# Designing a minibinder against an ArsR-type helix-turn-helix protein

A tyrosine near the target's N terminus offers a binder a broad aromatic ring to lean against. It lies at one end of a mostly helical site on an HTH arsR-type domain-containing protein, which we approach with an 87-residue minibinder.

Target sequence: MDSNYMKYAEVSEILKVMAHPIRLCVIKGLLETGSCNVSHMQQCLNIPQSTLSQHLQKLKAAGIIKGMRNGVEINYKVCNELVIDLVNALFK

Starting binder: SPELAKAALAFLDALRGGSPEEIREAASDFLDAVDRYFEEAEEEDEDDEEAREVMFEMTKGMLINNGVIESDEEFDEIVERYRRRRQ

Computed backbone of the complex, before any changes:
Amino acid sequence: MDSNYMKYAEVSEILKVMAHPIRLCVIKGLLETGSCNVSHMQQCLNIPQSTLSQHLQKLKAAGIIKGMRNGVEINYKVCNELVIDLVNALFK
Amino acid sequence: SPELAKAALAFLDALRGGSPEEIREAASDFLDAVDRYFEEAEEEDEDDEEAREVMFEMTKGMLINNGVIESDEEFDEIVERYRRRRQ
């Protein structure tokens, strides 16, 4: 048993943040494409851009995704191994 | 919550190398921890009910994907396992 309780607190937050239909769809989509910008995600999700941005901020704050500079755009990718493992168990 | 995190990690471990019964037990423990986590939340988030439901559906999907269950009835048995312990 790992005695690092800070790691356990992080895992609980990650689970809560990914347990939302829109955020789970974002995570799955990012894993399928490798990375994606906001415009492409919005094409698939049919939600207001401001709503998508709020969900992306929650995912970023929890350490589930990270932004990568690409000129004037930011592409996001999944950067959390627990999340990758959970999605792979869920979707193949 | 440390209990939720420990149960989640144990469930992932079981999915990777456990027997079907070990996976069922770990899944039951995880769902118990999910219910306790949301019952004990101090903050009433309007998404809490939805989050709990998503975690239950995710768990069912993982069990089906890994060949541990094939039906909703089998999933219900896993849920009932921890609920009987609470009684």
């Amino acid at each position: 048993m790992d005695s690092n309780y800070m790691k356990y607190a992080e895992v609980s937050e990650i689970l809560k943040v990914m347990a939302h239909p829109i955020r789970l769809c974002v995570i799955k989509g990012l894993l399928e494409t490798g990375s994606c910008n906001v415009s492409h995600m919005q094409q698939c999700l049919n939600i207001p851009q401001s709503t998508l941005s709020q969900h992306l901020q929650k995912l970023k704050a929890a350490g589930i995704i990270k932004g990568m500079r690409n000129g004037v755009e930011i592409n996001y990718k999944v950067c959390n191994e627990l999340v990758i493992d959970l999605v792979n168990a869920l979707f193949k | 919550s440390p209990e939720l995190a420990k149960a989640a990690l144990a469930f992932l471990d079981a999915l990777r190398g456990g027997s079907p019964e070990e996976i069922r037990e770990a899944a039951s423990d995880f769902l118990d921890a999910v219910d306790r986590y949301f019952e004990e939340a101090e903050e009433e988030d309007e998404d809490d009910e939805e989050a709990r439901e998503v975690m239950f559906e995710m768990t069912k999907g993982m069990l089906i994907n890994n060949g541990v269950i094939e039906s909703d009835e089998e999933f219900d048995e896993i849920v009932e396992r921890y609920r009987r312990r609470r009684q």

All structures here are predictions, and every change in binding is a computational model's assessment of them, not a measurement.

At the start, binder helix 1 lies against target Y8, V11 and L15, and reaches target D85 and L86. Helix 2 meets target K16. Helix 3 covers a largely nonpolar patch that includes target A19, P21, L24, A89 and L90. Each trial makes substitutions in the binder and is compared with the running best, initially the starting design.

## Helix 3 and the nonpolar patch

Trial 1 substitutes D to Q at position 47 and M to I at position 58, and ranks far lower. Binder D47 has no stable partner on the target, whereas binder M58 rests against target L24 and L90. The variant cannot be placed on the target with confidence. Isoleucine is shorter than methionine and branches near the backbone, so it may fit this patch poorly, though the two substitutions are not separated.

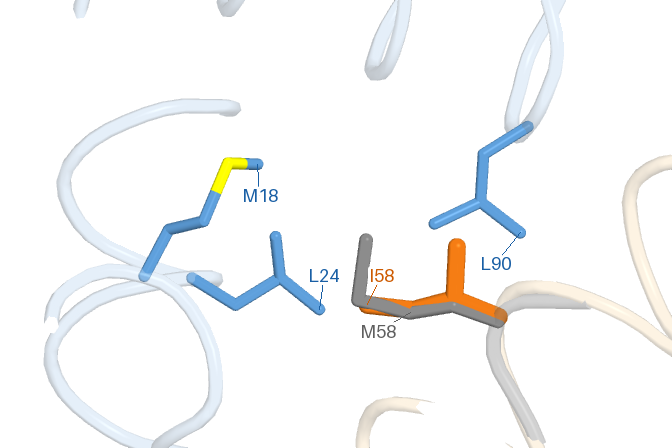
M to I at binder position 58, laid onto the earlier pose, with the old side chain gray, the new one orange and target M18, L24 and L90 blue. The close-ups each come from a single predicted structure, whose polar contacts are dashed; some don't hold up in repeat predictions, and the text doesn't count them.

## The start of helix 1 and its neighbours

Trial 2 combines L to N at position 4, A to Q at position 5 and M to I at position 58. It is greatly inferior by the score. In the running best, binder L4 touches target L15, and binder A5 sits against target Y8 and V11. Two nonpolar contacts thus receive polar amides, and no reliable pose emerges. The isoleucine shared with trial 1 casts suspicion on position 58 without isolating it.

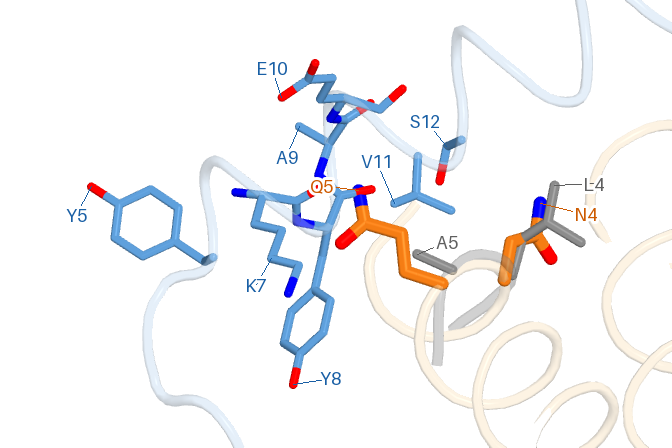
A to Q at binder position 5 and L to N at position 4, laid onto the earlier pose near target Y8, V11 and S12.

With A to N at position 5 and Y to D at position 37, trial 3 ranks about level. Binder N5 trades target Y8 for A9, keeps V11 and hydrogen-bonds to the backbone of target S12. Binder D37 forms a salt bridge with target K16, where the tyrosine simply packed. Binder L9 and F30 gain target V11 and L15 respectively, while binder L12 loses target D85. The gains and losses may cancel, and the starting design stays.

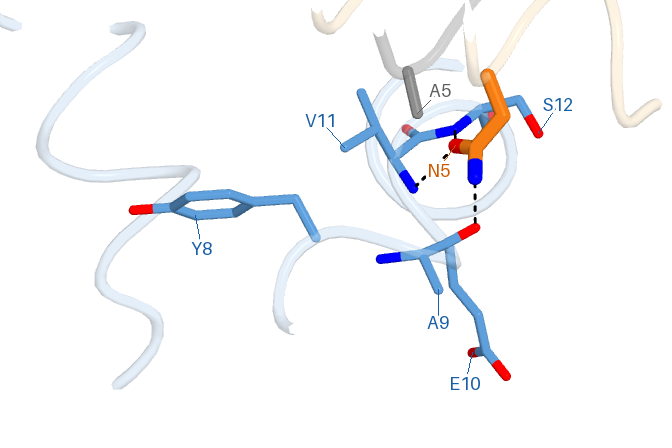
A to N at binder position 5, with target Y8, A9, V11 and S12.

Trial 4 makes one substitution, P to A at position 2, and the ranking hardly moves. The proline only grazes target Y8, while the alanine settles against it. This small contact at the tip of the helix appears to be worth little.

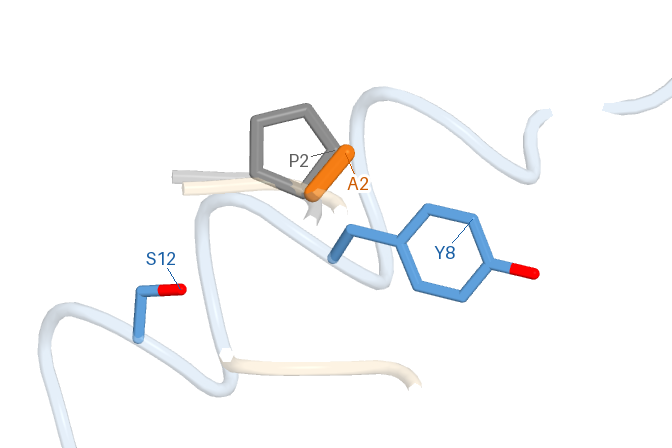
P to A at binder position 2, beside target Y8 and S12.

Pairing P to A at position 2 with Y to F at position 37, trial 5 is also comparable by the score. Binder A2 again meets target Y8. Without its hydroxyl, the ring at position 37 leaves target K16 and only brushes target S12. The tyrosine's contact with K16 therefore seems dispensable here.

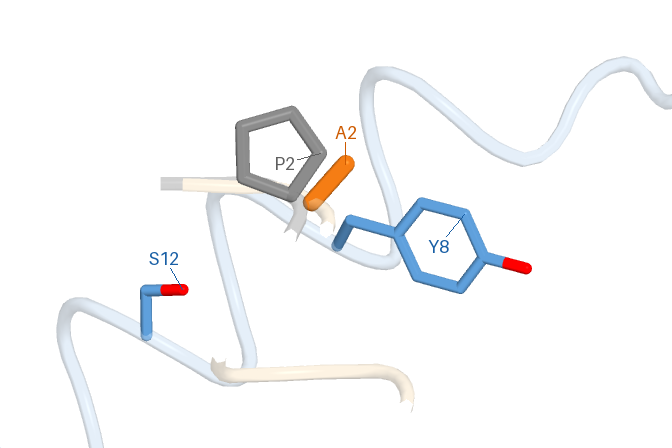
P to A at binder position 2, shown with target Y8 and S12.

## Around the target's C-terminal helix

Trial 6, N to Y at position 65, ranks much lower. Binder N65 lightly touches the end of the target chain, from A89 to K92, and the tyrosine variant has no dependable pose. As the only substitution, it accounts for the result. A likely reading is that a large ring has too little room here: light contact need not mean free space.

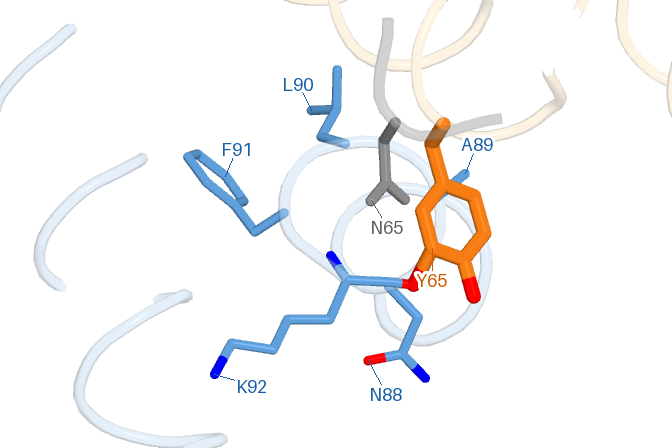
N to Y at binder position 65, near target A89, L90, F91 and K92.

Trial 7 brings S to M at position 1, L to I at position 12 and M to A at position 58, and is far inferior by the score. Beforehand, binder S1 makes a backbone hydrogen bond to target S12, binder L12 lies against target D85 and L86, and binder M58 covers target L24 and L90. Afterwards the model finds no convincing arrangement. Alanine removes most of the methionine's nonpolar surface, a plausible cause, but three interface positions change at once.

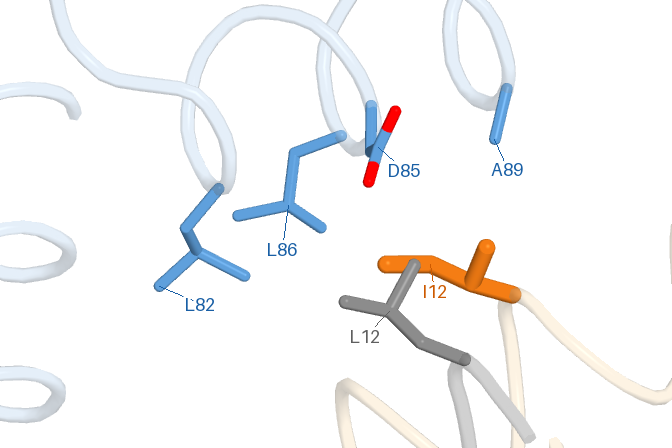
L to I at binder position 12, with target L82, D85, L86 and A89.

## Along helix 3 and across to helix 1

In trial 8, R to E at position 52, V to T at position 54 and M to I at position 62 together rank higher. Neither residue at position 52 holds a target contact. Binder T54 keeps target A19 and exchanges P21 for H20; threonine has roughly valine's shape, with a hydroxyl that may suit the more polar histidine. Binder I62 keeps target A89 and L90 but gives up L86. Binder N66 gains a hydrogen bond to the backbone of target A89, and binder M58 leaves target L90.

Helix 3 seems to settle a little differently, though no single substitution can be credited. All three are carried forward in the new running best.

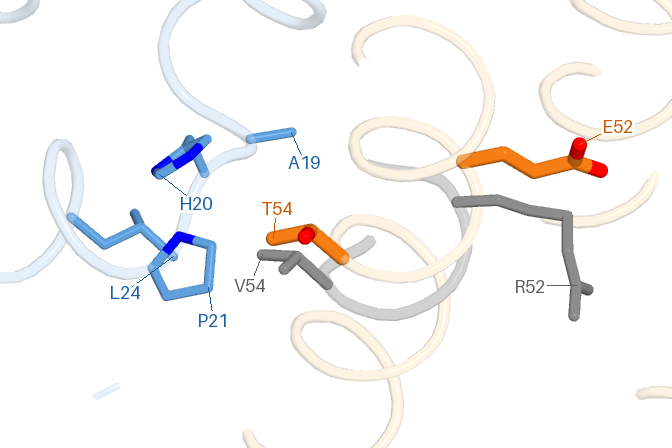
V to T at binder position 54 and R to E at position 52, with target A19, H20, P21 and L24.

Trial 9 tests L to G at position 4, R to M at position 16 and G to K at position 61. The variant ranks far below the running best. Glycine removes the side chain that touches target S12 and L15, and methionine cannot reproduce binder R16's salt bridge with target D85. Lysine adds bulk and charge where binder G61 skims target L90. Any of these could explain why the pose becomes uncertain.

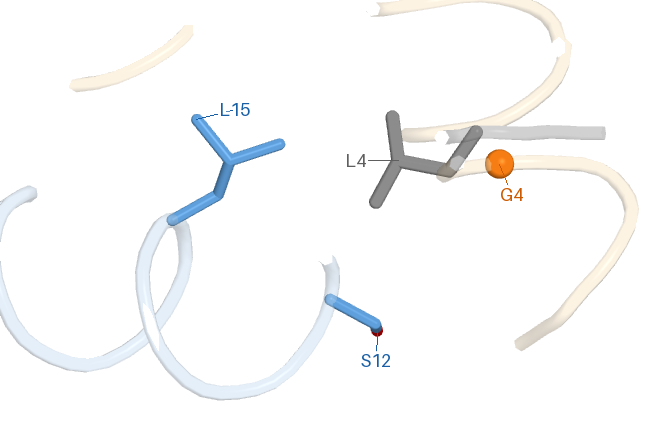
L to G at binder position 4, beside target S12 and L15.

M to Q at position 55 and M to W at position 58 leave trial 10 greatly inferior by the score. Binder M55 normally covers target L15 and A19, while binder M58 now lies against target A19 and L24. The variant yields no trustworthy complex. Glutamine puts a polar group on a nonpolar surface, and tryptophan is large and rigid. Smaller, branched and larger replacements at position 58 have all fared badly, suggesting a need for methionine's flexible reach, although each came with other substitutions.

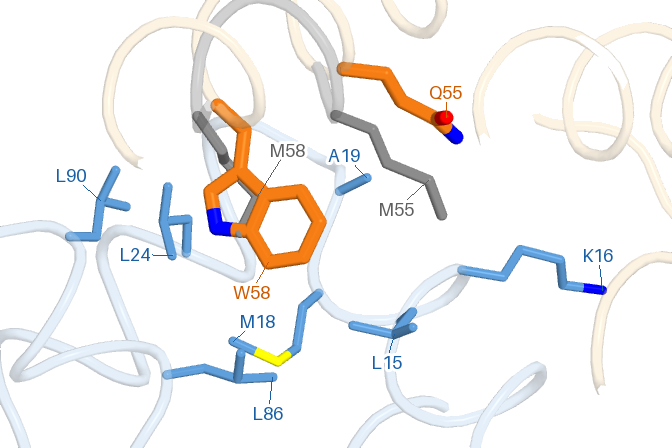
M to W at binder position 58 and M to Q at position 55, with target L15, A19, L24 and L90.

Trial 11, A to T at position 51, leaves the ranking essentially unchanged. The alanine makes only glancing contact with target K16 and A19. The threonine rests against K16, and binder D45 gains a salt bridge to the same lysine. These additions bring no clear predicted benefit, and the substitution is not kept.

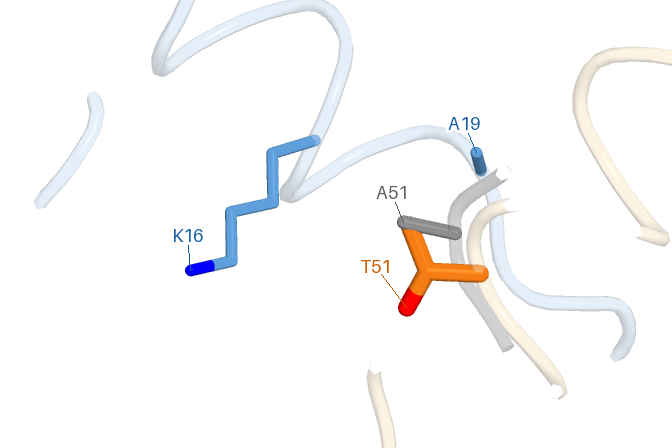
A to T at binder position 51, near target K16 and A19.

## Helix 1, from target Y8 to D85

Trial 12 substitutes A to G at position 5 and is far superior by the score. The alanine's methyl group lay against target Y8 and V11. Binder G5 instead makes a backbone hydrogen bond to target S12, and binder L9 takes over Y8 and V11, while binder L4 loses target L15.

Glycine usually costs helix stability, but here it may let the two backbones approach more closely. Asparagine in trial 3 also reached target S12, in a different background and without a gain, so a bond to that residue is probably not the whole explanation. This variant becomes the running best.

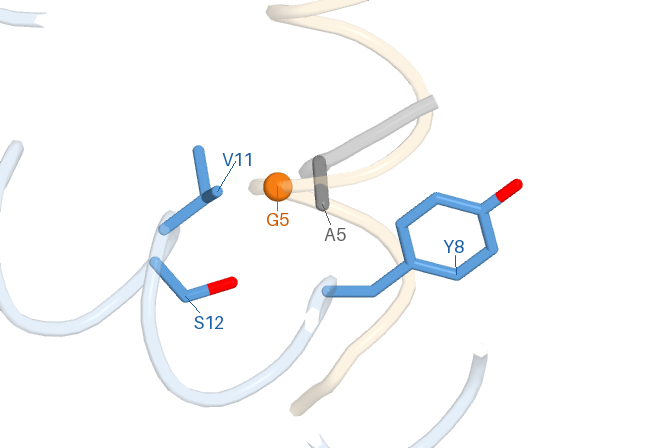
A to G at binder position 5, with target Y8, V11 and S12.

Trial 13 makes L to E at position 4, L to I at position 12 and Y to M at position 37, and ranks much lower. Binder E4 stays against target S12 and hydrogen-bonds to it, but binder G5 loses its own bond to that serine. Binder I12 keeps target L86 and loses D85. Binder M37 leaves target K16 and scarcely reaches S12, and the salt bridge from binder D48 to target K16 disappears. One new hydrogen bond apparently cannot offset these scattered losses.

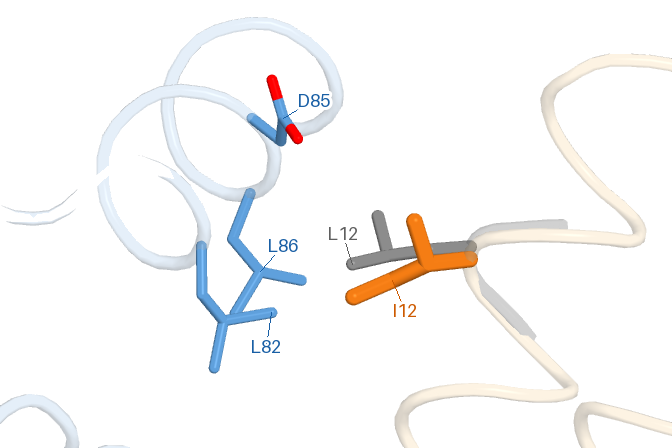
L to I at binder position 12, beside target L82, D85 and L86.

P to A at position 2 returns in trial 14 and ranks on a par with the running best. Proline and alanine both contact target Y5 and Y8, so the proline ring seems to add little. The running best keeps its proline.

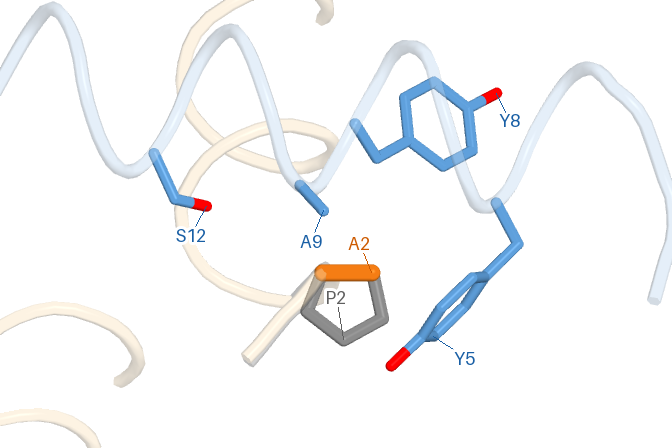
P to A at binder position 2, with target Y5, Y8, A9 and S12.

Trial 15 combines K to G at position 6, L to V at position 9 and A to L at position 51. By the score it is far inferior. Binder K6 lies along target Y8, which glycine hardly reaches, and the shorter binder V9 keeps Y8 but loses target V11. Binder P2 also leaves Y8, binder G5 loses its bond to target S12, and binder L12 loses target D85.

Meanwhile, binder L51 fits against target K16 and A19, and binder Y37 hydrogen-bonds to K16. The pattern suggests that loosening helix 1 costs more than these contacts return.

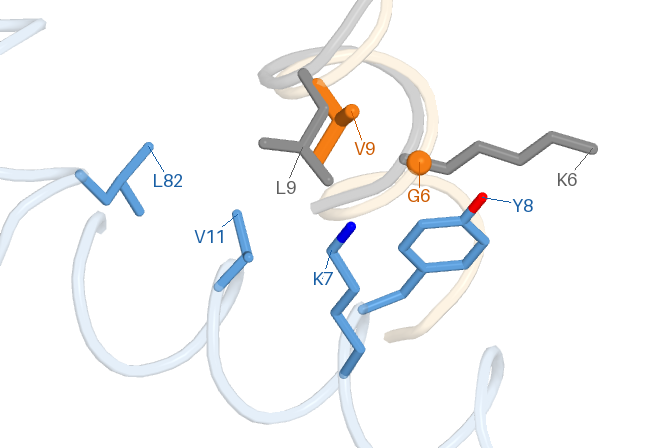
L to V at binder position 9 and K to G at position 6, with target Y8, V11 and L82.

With L to R at position 12 and A to T at position 51, trial 16 ranks far higher. The leucine touched target D85 and L86 but could not complement the aspartate's charge. Binder R12 lies along target L82 and D85 and forms a salt bridge with D85, while binder T51 meets target K16. Binder L4 regains target L15, and binder L9 adds target L82. Binder N65 shifts its hydrogen bond from the backbone of target L90 to that of A89, and binder D47 loses a salt bridge with target K58.

Threonine alone made little difference in trial 11, so arginine is the likelier source of the gain, although that trial preceded the glycine at position 5. Both substitutions enter the running best.

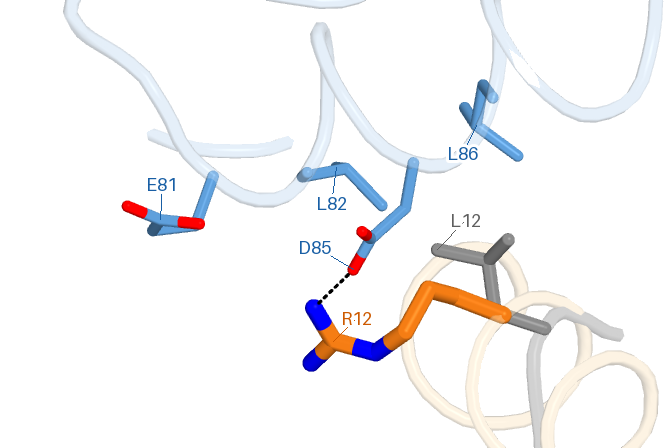
L to R at binder position 12, with target E81, L82, D85 and L86.

Trial 17 applies P to A at position 2 to this design, and is neither superior nor inferior by the score. Either residue touches target Y5 and Y8, and the substitution is not kept.

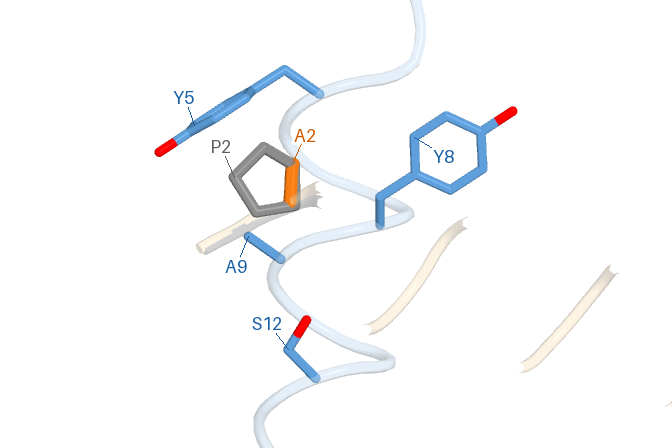
P to A at binder position 2, near target Y5, Y8 and S12.

## The whole interface

The overall best is the design from trial 16, which ranks far higher than the start and has a confidently predicted interface. Its new residues are G5, R12, T51, E52, T54 and I62.

Final binder: SPELGKAALAFRDALRGGSPEEIREAASDFLDAVDRYFEEAEEEDEDDEETEETMFEMTKGILINNGVIESDEEFDEIVERYRRRRQ

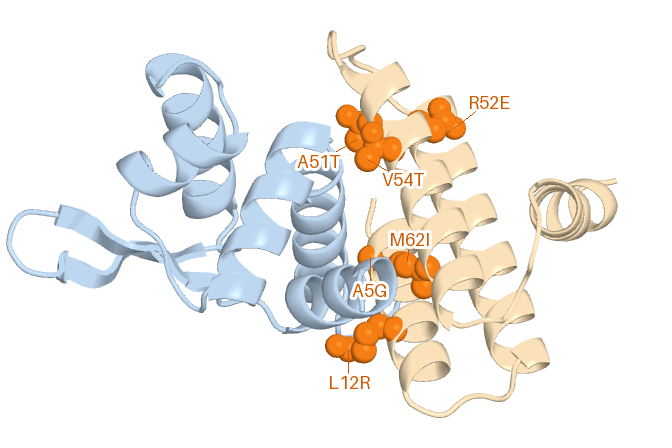
The final complex, with the target pale blue, the binder pale orange and side chains that differ from the start as orange spheres.

On helix 1, the predictions favor glycine at binder position 5, close to target S12, with binder K6 and L9 covering target Y8 and binder L4 against target L15. They also favor arginines at binder positions 12 and 16, both paired with target D85. Position 2 accepts proline or alanine, and extra contacts around target K16 show little benefit by themselves.

On helix 3, the favored design keeps flexible, nonpolar methionines at binder positions 55 and 58, spanning target L15, M18, A19 and L24. Binder T54 meets target A19 and H20, and binder I62 covers target A89 and L90. Asparagines at binder positions 65 and 66 hydrogen-bond to the backbone at the target's C terminus.

The clearest thing to avoid is tyrosine at binder position 65. With less certainty, because the substitutions came in groups, the predictions also disfavor replacing either methionine, trimming positions 6 and 9, giving up the leucine at position 4, placing isoleucine at position 12 or removing the charge at position 16.